# Side-chain swaps in a minibinder against ribosomal protein eS12A

The target is small ribosomal subunit protein eS12A from Schizosaccharomyces pombe.

Target sequence: MSEQGDQIEQVDVVEEVEVEAAAPETVSVEDALKEVLKRALVHDGLARGIREASKALDRRQAHLCVLCESCDQEAYVKLVEALCAESETPLIKVADPKVLGEWAGLCVLDRDGNARKVVGCSCVAVTDYGEDSAALQKLLESFSA

Starting binder sequence: QFSLAERIAIRYMRMVLRKYDDLSDENYERFLRRINEYGESELASEEGEQAMLAIARELLANQ

Structure prediction before any mutation:
């Protein structure tokens, strides 16, 4: 009956439907990360790929770094880990470089808004979060655990 | 923490990152793979830095 309004959401929640999964309080850190990356992308605040991300980290311009766990290059992982440790930048590891590439906007959207031609990405650094958000707060809280 | 070999390799990776701004992302990744083939004694030698710079120059020249 509002059913149309709920689909737009907006305001209230749609309740709960947020789900990917199930219970609202189980909004995953992964879902928060996806939204944080989306917002940063809109504000031109992503450094995408190992070279750009490493430059941002080395210059202490990154607030967050995301690294793909499936990367086989030990030197690559060690470089990113060392840069994050030195700059005290939080590091999140994800499993699939194509998923990270999609979240970082390395894809072409078709007429229906579905991602096509996704380029895998093994590392992304966030240099500008953009607007503050509940997703960002949730993600930052996970670093305290 | 990182071992001595790891710290030396990371220093060279950062050196190349800063010095060769014209390397493509692909060639920087190739550099990282090549440096991973070197052991501690090679990296720590007097010639280690020049060997890493030579690899970077070779990659840039072929780009």
């Amino acid at each position: 009956m509002s059913e149309q309004g709920d689909q737009i959401e907006q305001v209230d929640v749609v309740e709960e439907v947020e789900v990917e999964a199930a219970a609202p309080e189980t909004v995953s850190v992964e879902d928060a990360l996806k939204e944080v990356l989306k917002r940063a992308l809109v504000h031109d605040g992503l450094a995408r790929g190992i070279r750009e991300a490493s430059k941002a980290l080395d210059r202490r311009q990154a607030h967050l770094c995301v690294l793909c766990e499936s990367c086989d290059q030990e030197a690559y992982v060690k470089l990113v880990e060392a840069l994050c440790a030195e700059s005290e930048t939080p590091l999140i590891k994800v499993a699939d470089p194509k998923v990270l590439g999609e979240w970082a906007g390395l894809c072409v959207l078709d007429r229906d808004g579905n991602a096509r031609k996704v380029v895998g990405c093994s590392c992304v650094a966030v240099t500008d979060y953009g607007e503050d958000s509940a997703a960002l707060q949730k993600l930052l809280e996970s670093f305290s655990a | 923490q990182f071992s001595l070999a790891e710290r030396i390799a990371i220093r060279y990776m950062r050196m190349v990152l800063r010095k060769y701004d014209d390397l493509s992302d692909e060639n920087y990744e190739r550099f990282l793979r090549r440096i991973n083939e070197y052991g501690e004694s090679e990296l720590a030698s007097e010639e280690g830095e020049q060997a890493m710079l030579a690899i970077a120059r070779e990659l840039l020249a072929n780009q």

All structures and binding effects described here are computed predictions, not laboratory measurements.

## Mutant 1

The starting binder receives I to G at position 10 and L to W at position 32. In its first helix, I10 rests against target K78, L79 and A82; in its second, L32 meets target Y76. The modeled complex suggests that the pair greatly loosens binding. No reliable pose emerges, and either lost packing or added bulk could be responsible.

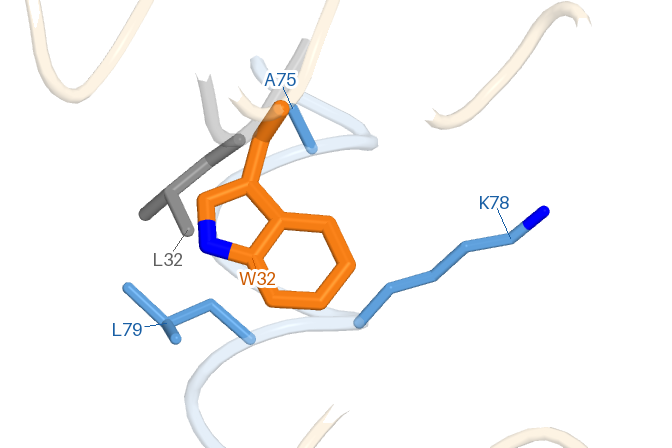
L to W at position 32 near target A75, K78 and L79, with the old binder overlaid on the new pose (old side chain gray, new orange, target blue). Only one of the repeated predictions is pictured each time, with dashes for its possible hydrogen bonds; the discussion ignores those that don't recur across predictions.

## Mutant 2

The swaps are I to V at position 10, L to R at position 17 and Y to F at position 28. Binder I10 touches target K78, L79 and A82, L17 touches target S54 and K55, and Y28 touches target R51 and L79. As a whole, the mutant is predicted to bind far less tightly than the running best. Its placement is uncertain, though arginine might be repelled by target K55.

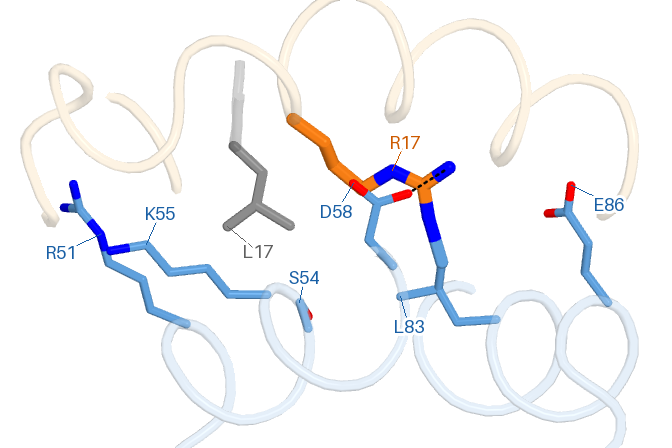
L to R at position 17, with target R51, S54, K55 and D58.

## Mutant 3

This mutant combines I to Y at position 10, R to N at position 18 and N to M at position 36. The original residues contact, respectively, the target patch around L79, target D58 through a salt bridge, and target A75. The binder bearing these swaps falls far behind the running best in the prediction. With no dependable pose, crowding by tyrosine and loss of the salt bridge remain conjectures.

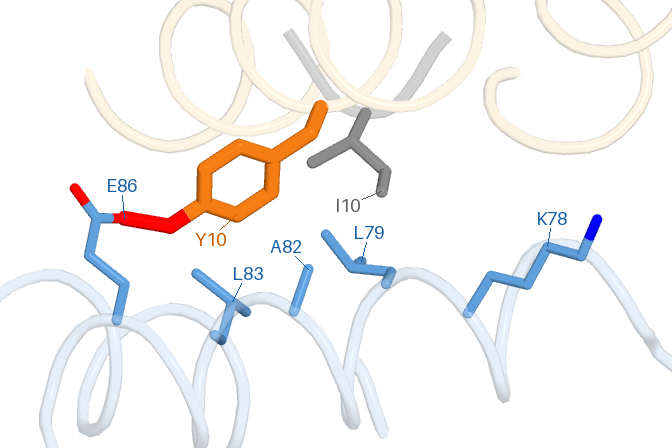
I to Y at position 10, with target K78, L79, A82, L83 and E86.

## Mutant 4

The first helix takes M to I at position 13 and L to S at position 17. Binder M13 lies against target A75 and L79, and L17 against target S54 and K55. Modeling suggests much looser binding than for the running best. The binder cannot be placed reliably; both new side chains have less reach and may leave the target surface uncovered.

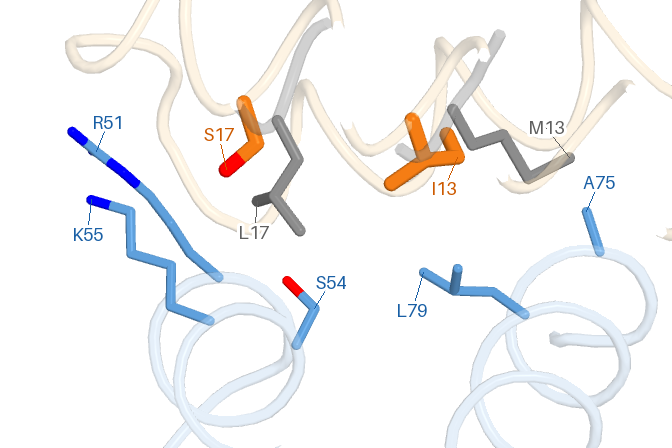
L to S at position 17 and M to I at position 13, with target S54, K55, A75 and L79.

## Mutant 5

The loop between the helices takes D to P at position 21 and S to T at position 24. Binder D21 forms salt bridges with target R51 and K55 and a backbone hydrogen bond to R51, which binder S24 only grazes. The mutant is expected to bind far less tightly than the running best. P21 keeps the hydrogen bond and T24 stays peripheral, but both salt bridges vanish, a loss that plausibly matters when nothing offsets it.

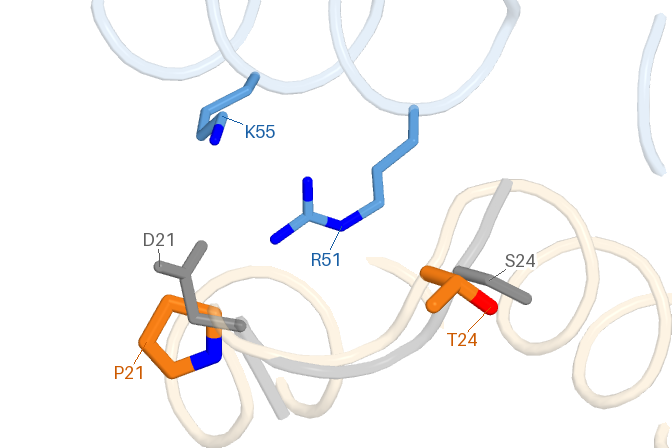
D to P at position 21 and S to T at position 24, with target R51 and K55.

## Mutant 6

Here I to W at position 10 accompanies R to N at position 18 and Y to F at position 28. Binder I10 covers target K78, L79 and A82, R18 pairs with target D58, and Y28 meets target R51 and L79. This binder underperforms the running best by a wide predicted margin. No trustworthy pose shows whether tryptophan's bulk, the lost charge or the missing hydroxyl is the cause.

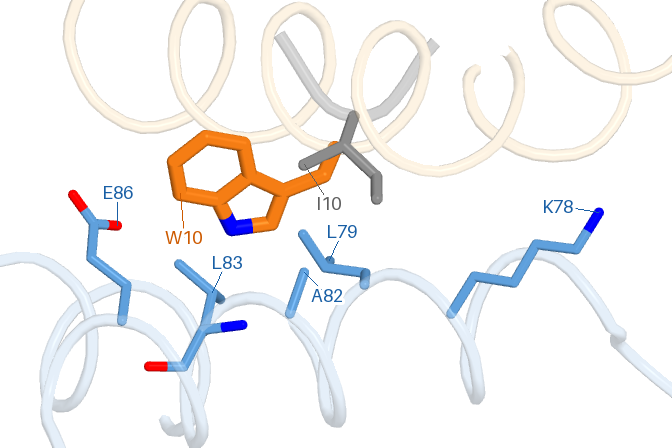
I to W at position 10, with target K78, L79, A82, L83 and E86.

## Mutant 7

The only swap is I to V at position 10, where isoleucine contacts target K78, L79 and A82. The modeled complex suggests tighter binding, and this mutant becomes the running best. V10 now sits against target A82, L83 and E86. Binder F2, M13 and R14 gain packing on target A85, L83 and D58, respectively, while losses include the salt bridge from binder E6 to target K78. Valine, one carbon smaller, may let the first helix settle into a better fit.

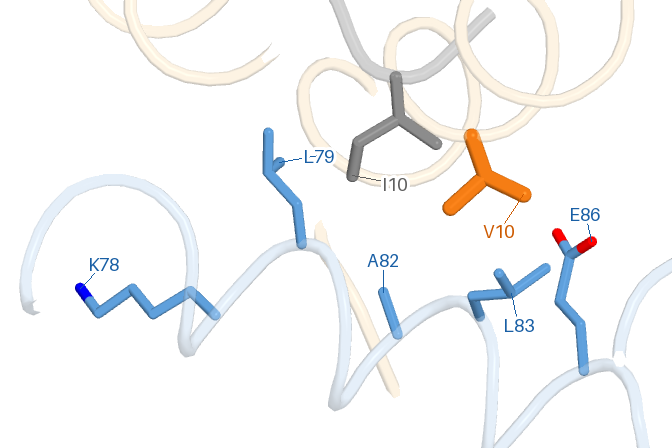
I to V at position 10, with target K78, L79, A82, L83 and E86.

## Mutant 8

The swaps are L to Y at position 17, D to Y at position 21 and L to V at position 32. Binder L17 touches target S54, D21 pairs with target R51 and K55, and L32 meets target I50 and Y76. Together they are predicted to make binding far weaker than in the running best. The pose is unresolved, but two new rings might crowd the surface around target R51.

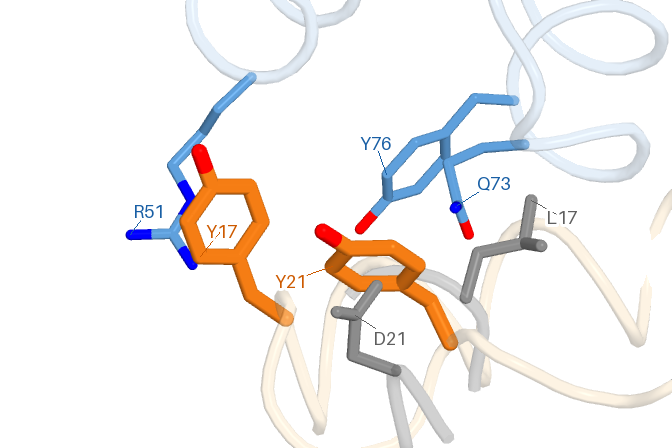
L to Y at position 17 and D to Y at position 21, with target R51, Q73 and Y76 and the old binder overlaid on the new pose.

## Mutant 9

This mutant pairs A to G at position 9 with S to T at position 24. Binder A9 only brushes target L79, as S24 does target R51. The binder bearing both slightly outperforms the running best in the prediction, and both are carried forward. The new residues remain marginal, and binder R33 loses a hydrogen bond to the backbone of target D72, so the contacts do not explain the gain.

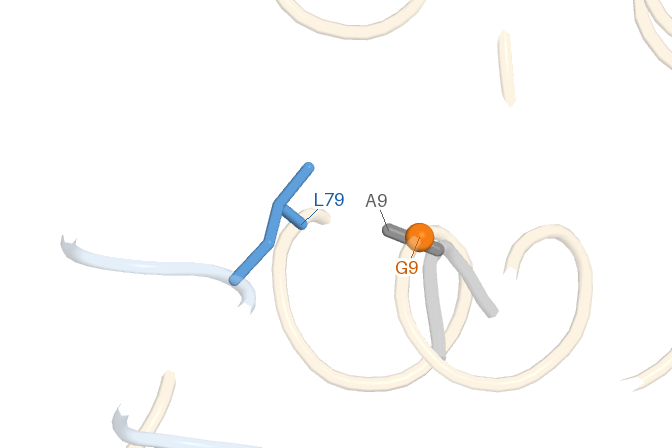
A to G at position 9, with target L79.

## Mutant 10

The swaps are D to P at position 21 and Y to F at position 28. Binder D21 bridges to target R51 and K55, while Y28 now lies on target I50, R51 and S54. The modeled complex suggests that binding probably loosens, so the running best stands. F28 keeps the ring contacts and P21 the backbone hydrogen bond to target R51, making the missing salt bridges the likelier cost.

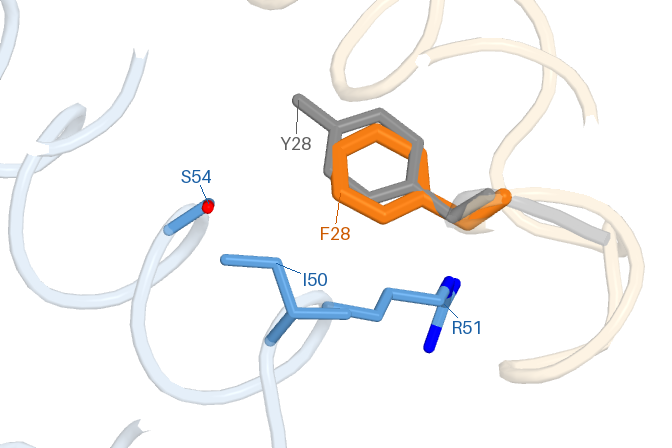
Y to F at position 28, with target I50, R51 and S54.

## Mutant 11

This mutant carries V to I at position 10, R to I at position 14 and L to M at position 32. Binder V10 touches target A82, L83 and E86, R14 forms salt bridges with target D58 and E86, and L32 meets target I50 and Y76. It is expected to bind far less tightly than the running best. No credible pose results; undoing the favorable valine and depriving two target acids of their partner could both contribute.

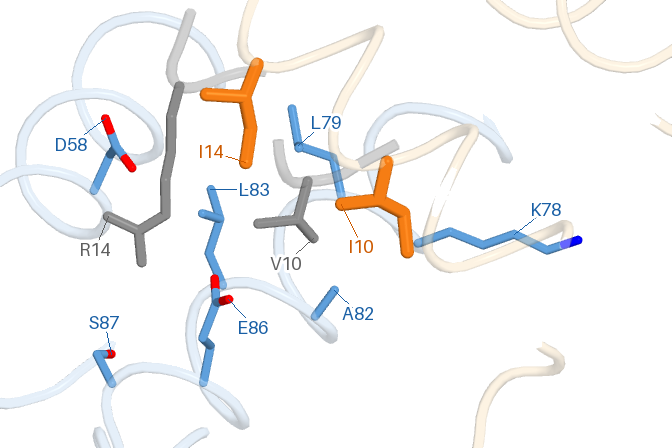
R to I at position 14 and V to I at position 10, with target D58, A82, L83 and E86.

## Mutant 12

The single swap, G to A at position 9, replaces a residue scarcely in contact with target L79. The alanine binder underperforms the running best in the prediction. A9 is equally peripheral, but binder R14 moves near the like-charged target R60. Glycine therefore appears to account for the gain in mutant 9, perhaps through a subtle shift of the helix.

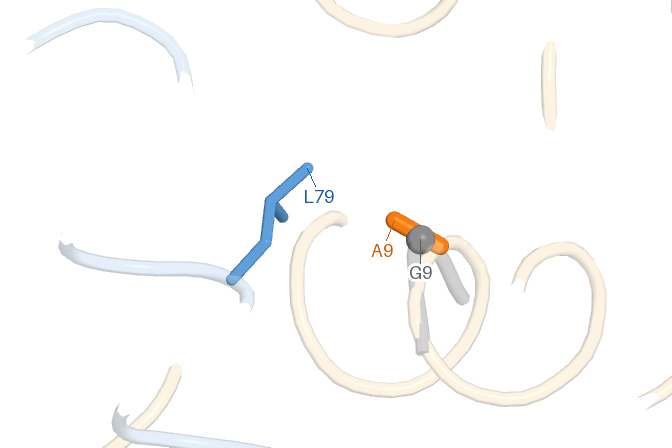
G to A at position 9, with target L79.

## Mutant 13

The swap is E to I at position 29, where glutamate lies against target Y76. Modeling suggests that binding loosens sharply versus the running best. The new contacts cannot be read with confidence, but this site may need a flexible polar side chain instead of a branched hydrophobic one.

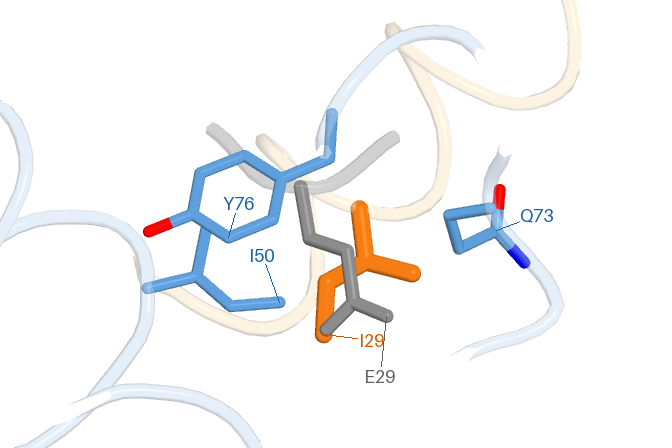
E to I at position 29, with target I50, Q73 and Y76.

## Mutant 14

Here D to P at position 21 and Y to F at position 28 join N to V at position 36. Binder D21 pairs with target R51 and K55, Y28 covers target I50, R51 and S54, and N36 hydrogen-bonds to the backbone of target A75. The mutant is predicted to bind more tightly than the running best, and all three swaps are kept.

V36 nestles against target A75 and L79, and binder L32 also reaches L79. P21 and F28 make the same contacts as in mutant 10. Only valine distinguishes the two mutants, so its hydrophobic packing likely outweighs the lost salt bridges.

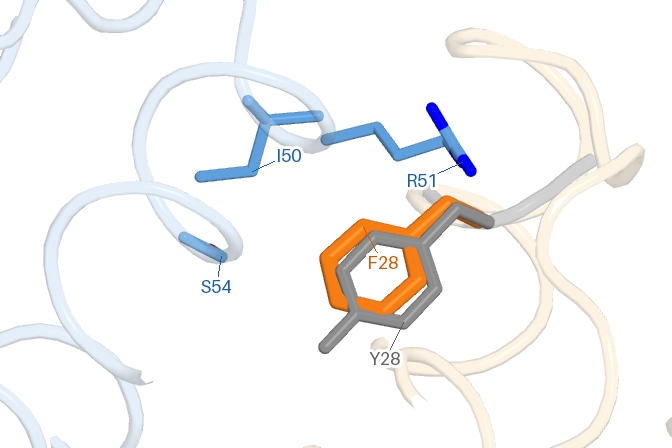
Y to F at position 28, with target I50, R51 and S54.

## Mutant 15

The swaps are E to D at position 6, D to A at position 25 and V to D at position 36. Binder E6 touches target K78, D25 hydrogen-bonds to the backbone of target I50 and R51, and V36 covers target A75 and L79. This binder trails the running best by a large computed margin. D6 retains its contact, but A25 loses the hydrogen bonds and D36 no longer reaches target L79. Removing a polar anchor and putting charge on a hydrophobic patch may both hurt.

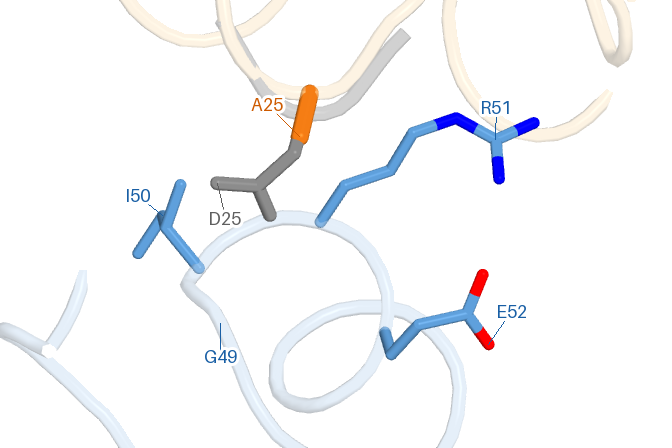
D to A at position 25, with target G49, I50, R51 and E52.

## Mutant 16

The swap is T to S at position 24, a loop residue that only skims target R51. The modeled complex suggests essentially unchanged binding, and the running best keeps threonine. S24 is just as marginal, which probably explains why the methyl group matters so little.

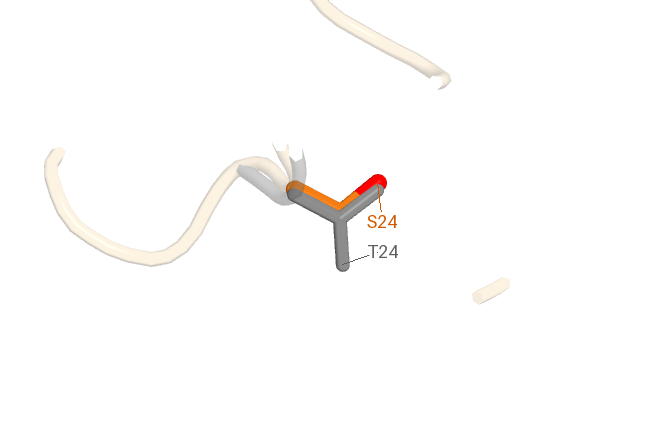
T to S at position 24, with no target residue near enough to draw.

## Mutant 17

The swap is V to H at position 36, where valine contacts target A75 and L79. Taken alone, it is predicted to weaken binding relative to the running best. H36 touches target A75 and hydrogen-bonds to its backbone but misses L79, while binder D25 loses its hydrogen bonds to the target backbone. As with asparagine and aspartate, a polar group seems a poor substitute for hydrophobic contact here.

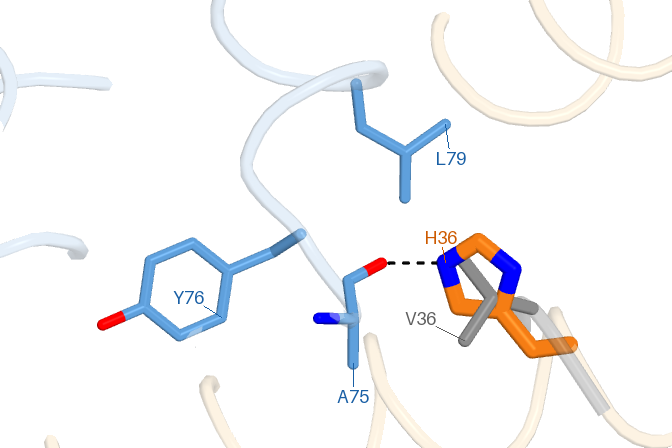
V to H at position 36, with target A75, Y76 and L79.

## Overall best design

Mutant 14 is the overall best, with a confidently modeled interface and far better predicted binding than the start. It differs from the start by G9, V10, P21, T24, F28 and V36.

Final binder sequence: QFSLAERIGVRYMRMVLRKYPDLTDENFERFLRRIVEYGESELASEEGEQAMLAIARELLANQ

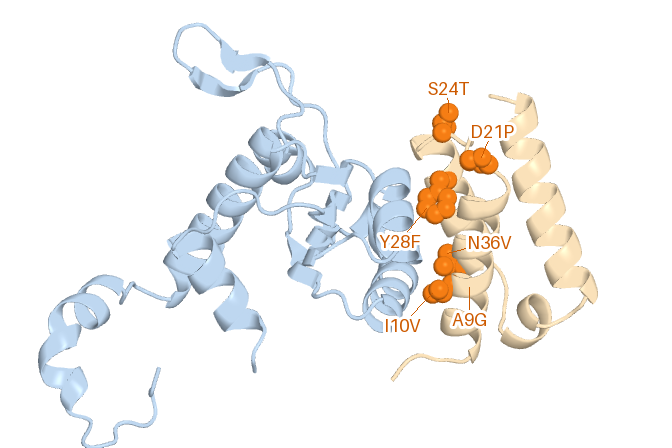
The whole final complex, with the target pale blue, the binder pale orange and the changed side chains as orange spheres.

## What the target wants from a binder

The predictions favor compact hydrophobic side chains along the target helix spanning A75 to E86. Valines at binder positions 10 and 36 have the clearest support, and binder M13, L32 and I35 join V36 around target L79. Glycine is preferred to alanine at position 9, while position 24 accepts serine or threonine.

Around this core, binder R14 pairs with target D58 and E86, R18 with target D58, and E29 hydrogen-bonds to target Y76. Binder D25 holds the backbone of target I50 and R51, and binder L17 and F28 cover the surface near target S54. Among these, only position 29 is tested alone, so support for basic residues at 14 and 18, aspartate at 25, leucine at 17 and a ring at 28 is indirect. Neither P21 nor F28 is shown to be an improvement in itself.

The predictions argue against isoleucine at 29 and polar residues at 36. Less certainly, because those swaps come in combination, they also disfavor glycine or large aromatics at 10 and removal of the charges at 14, 18 and 25.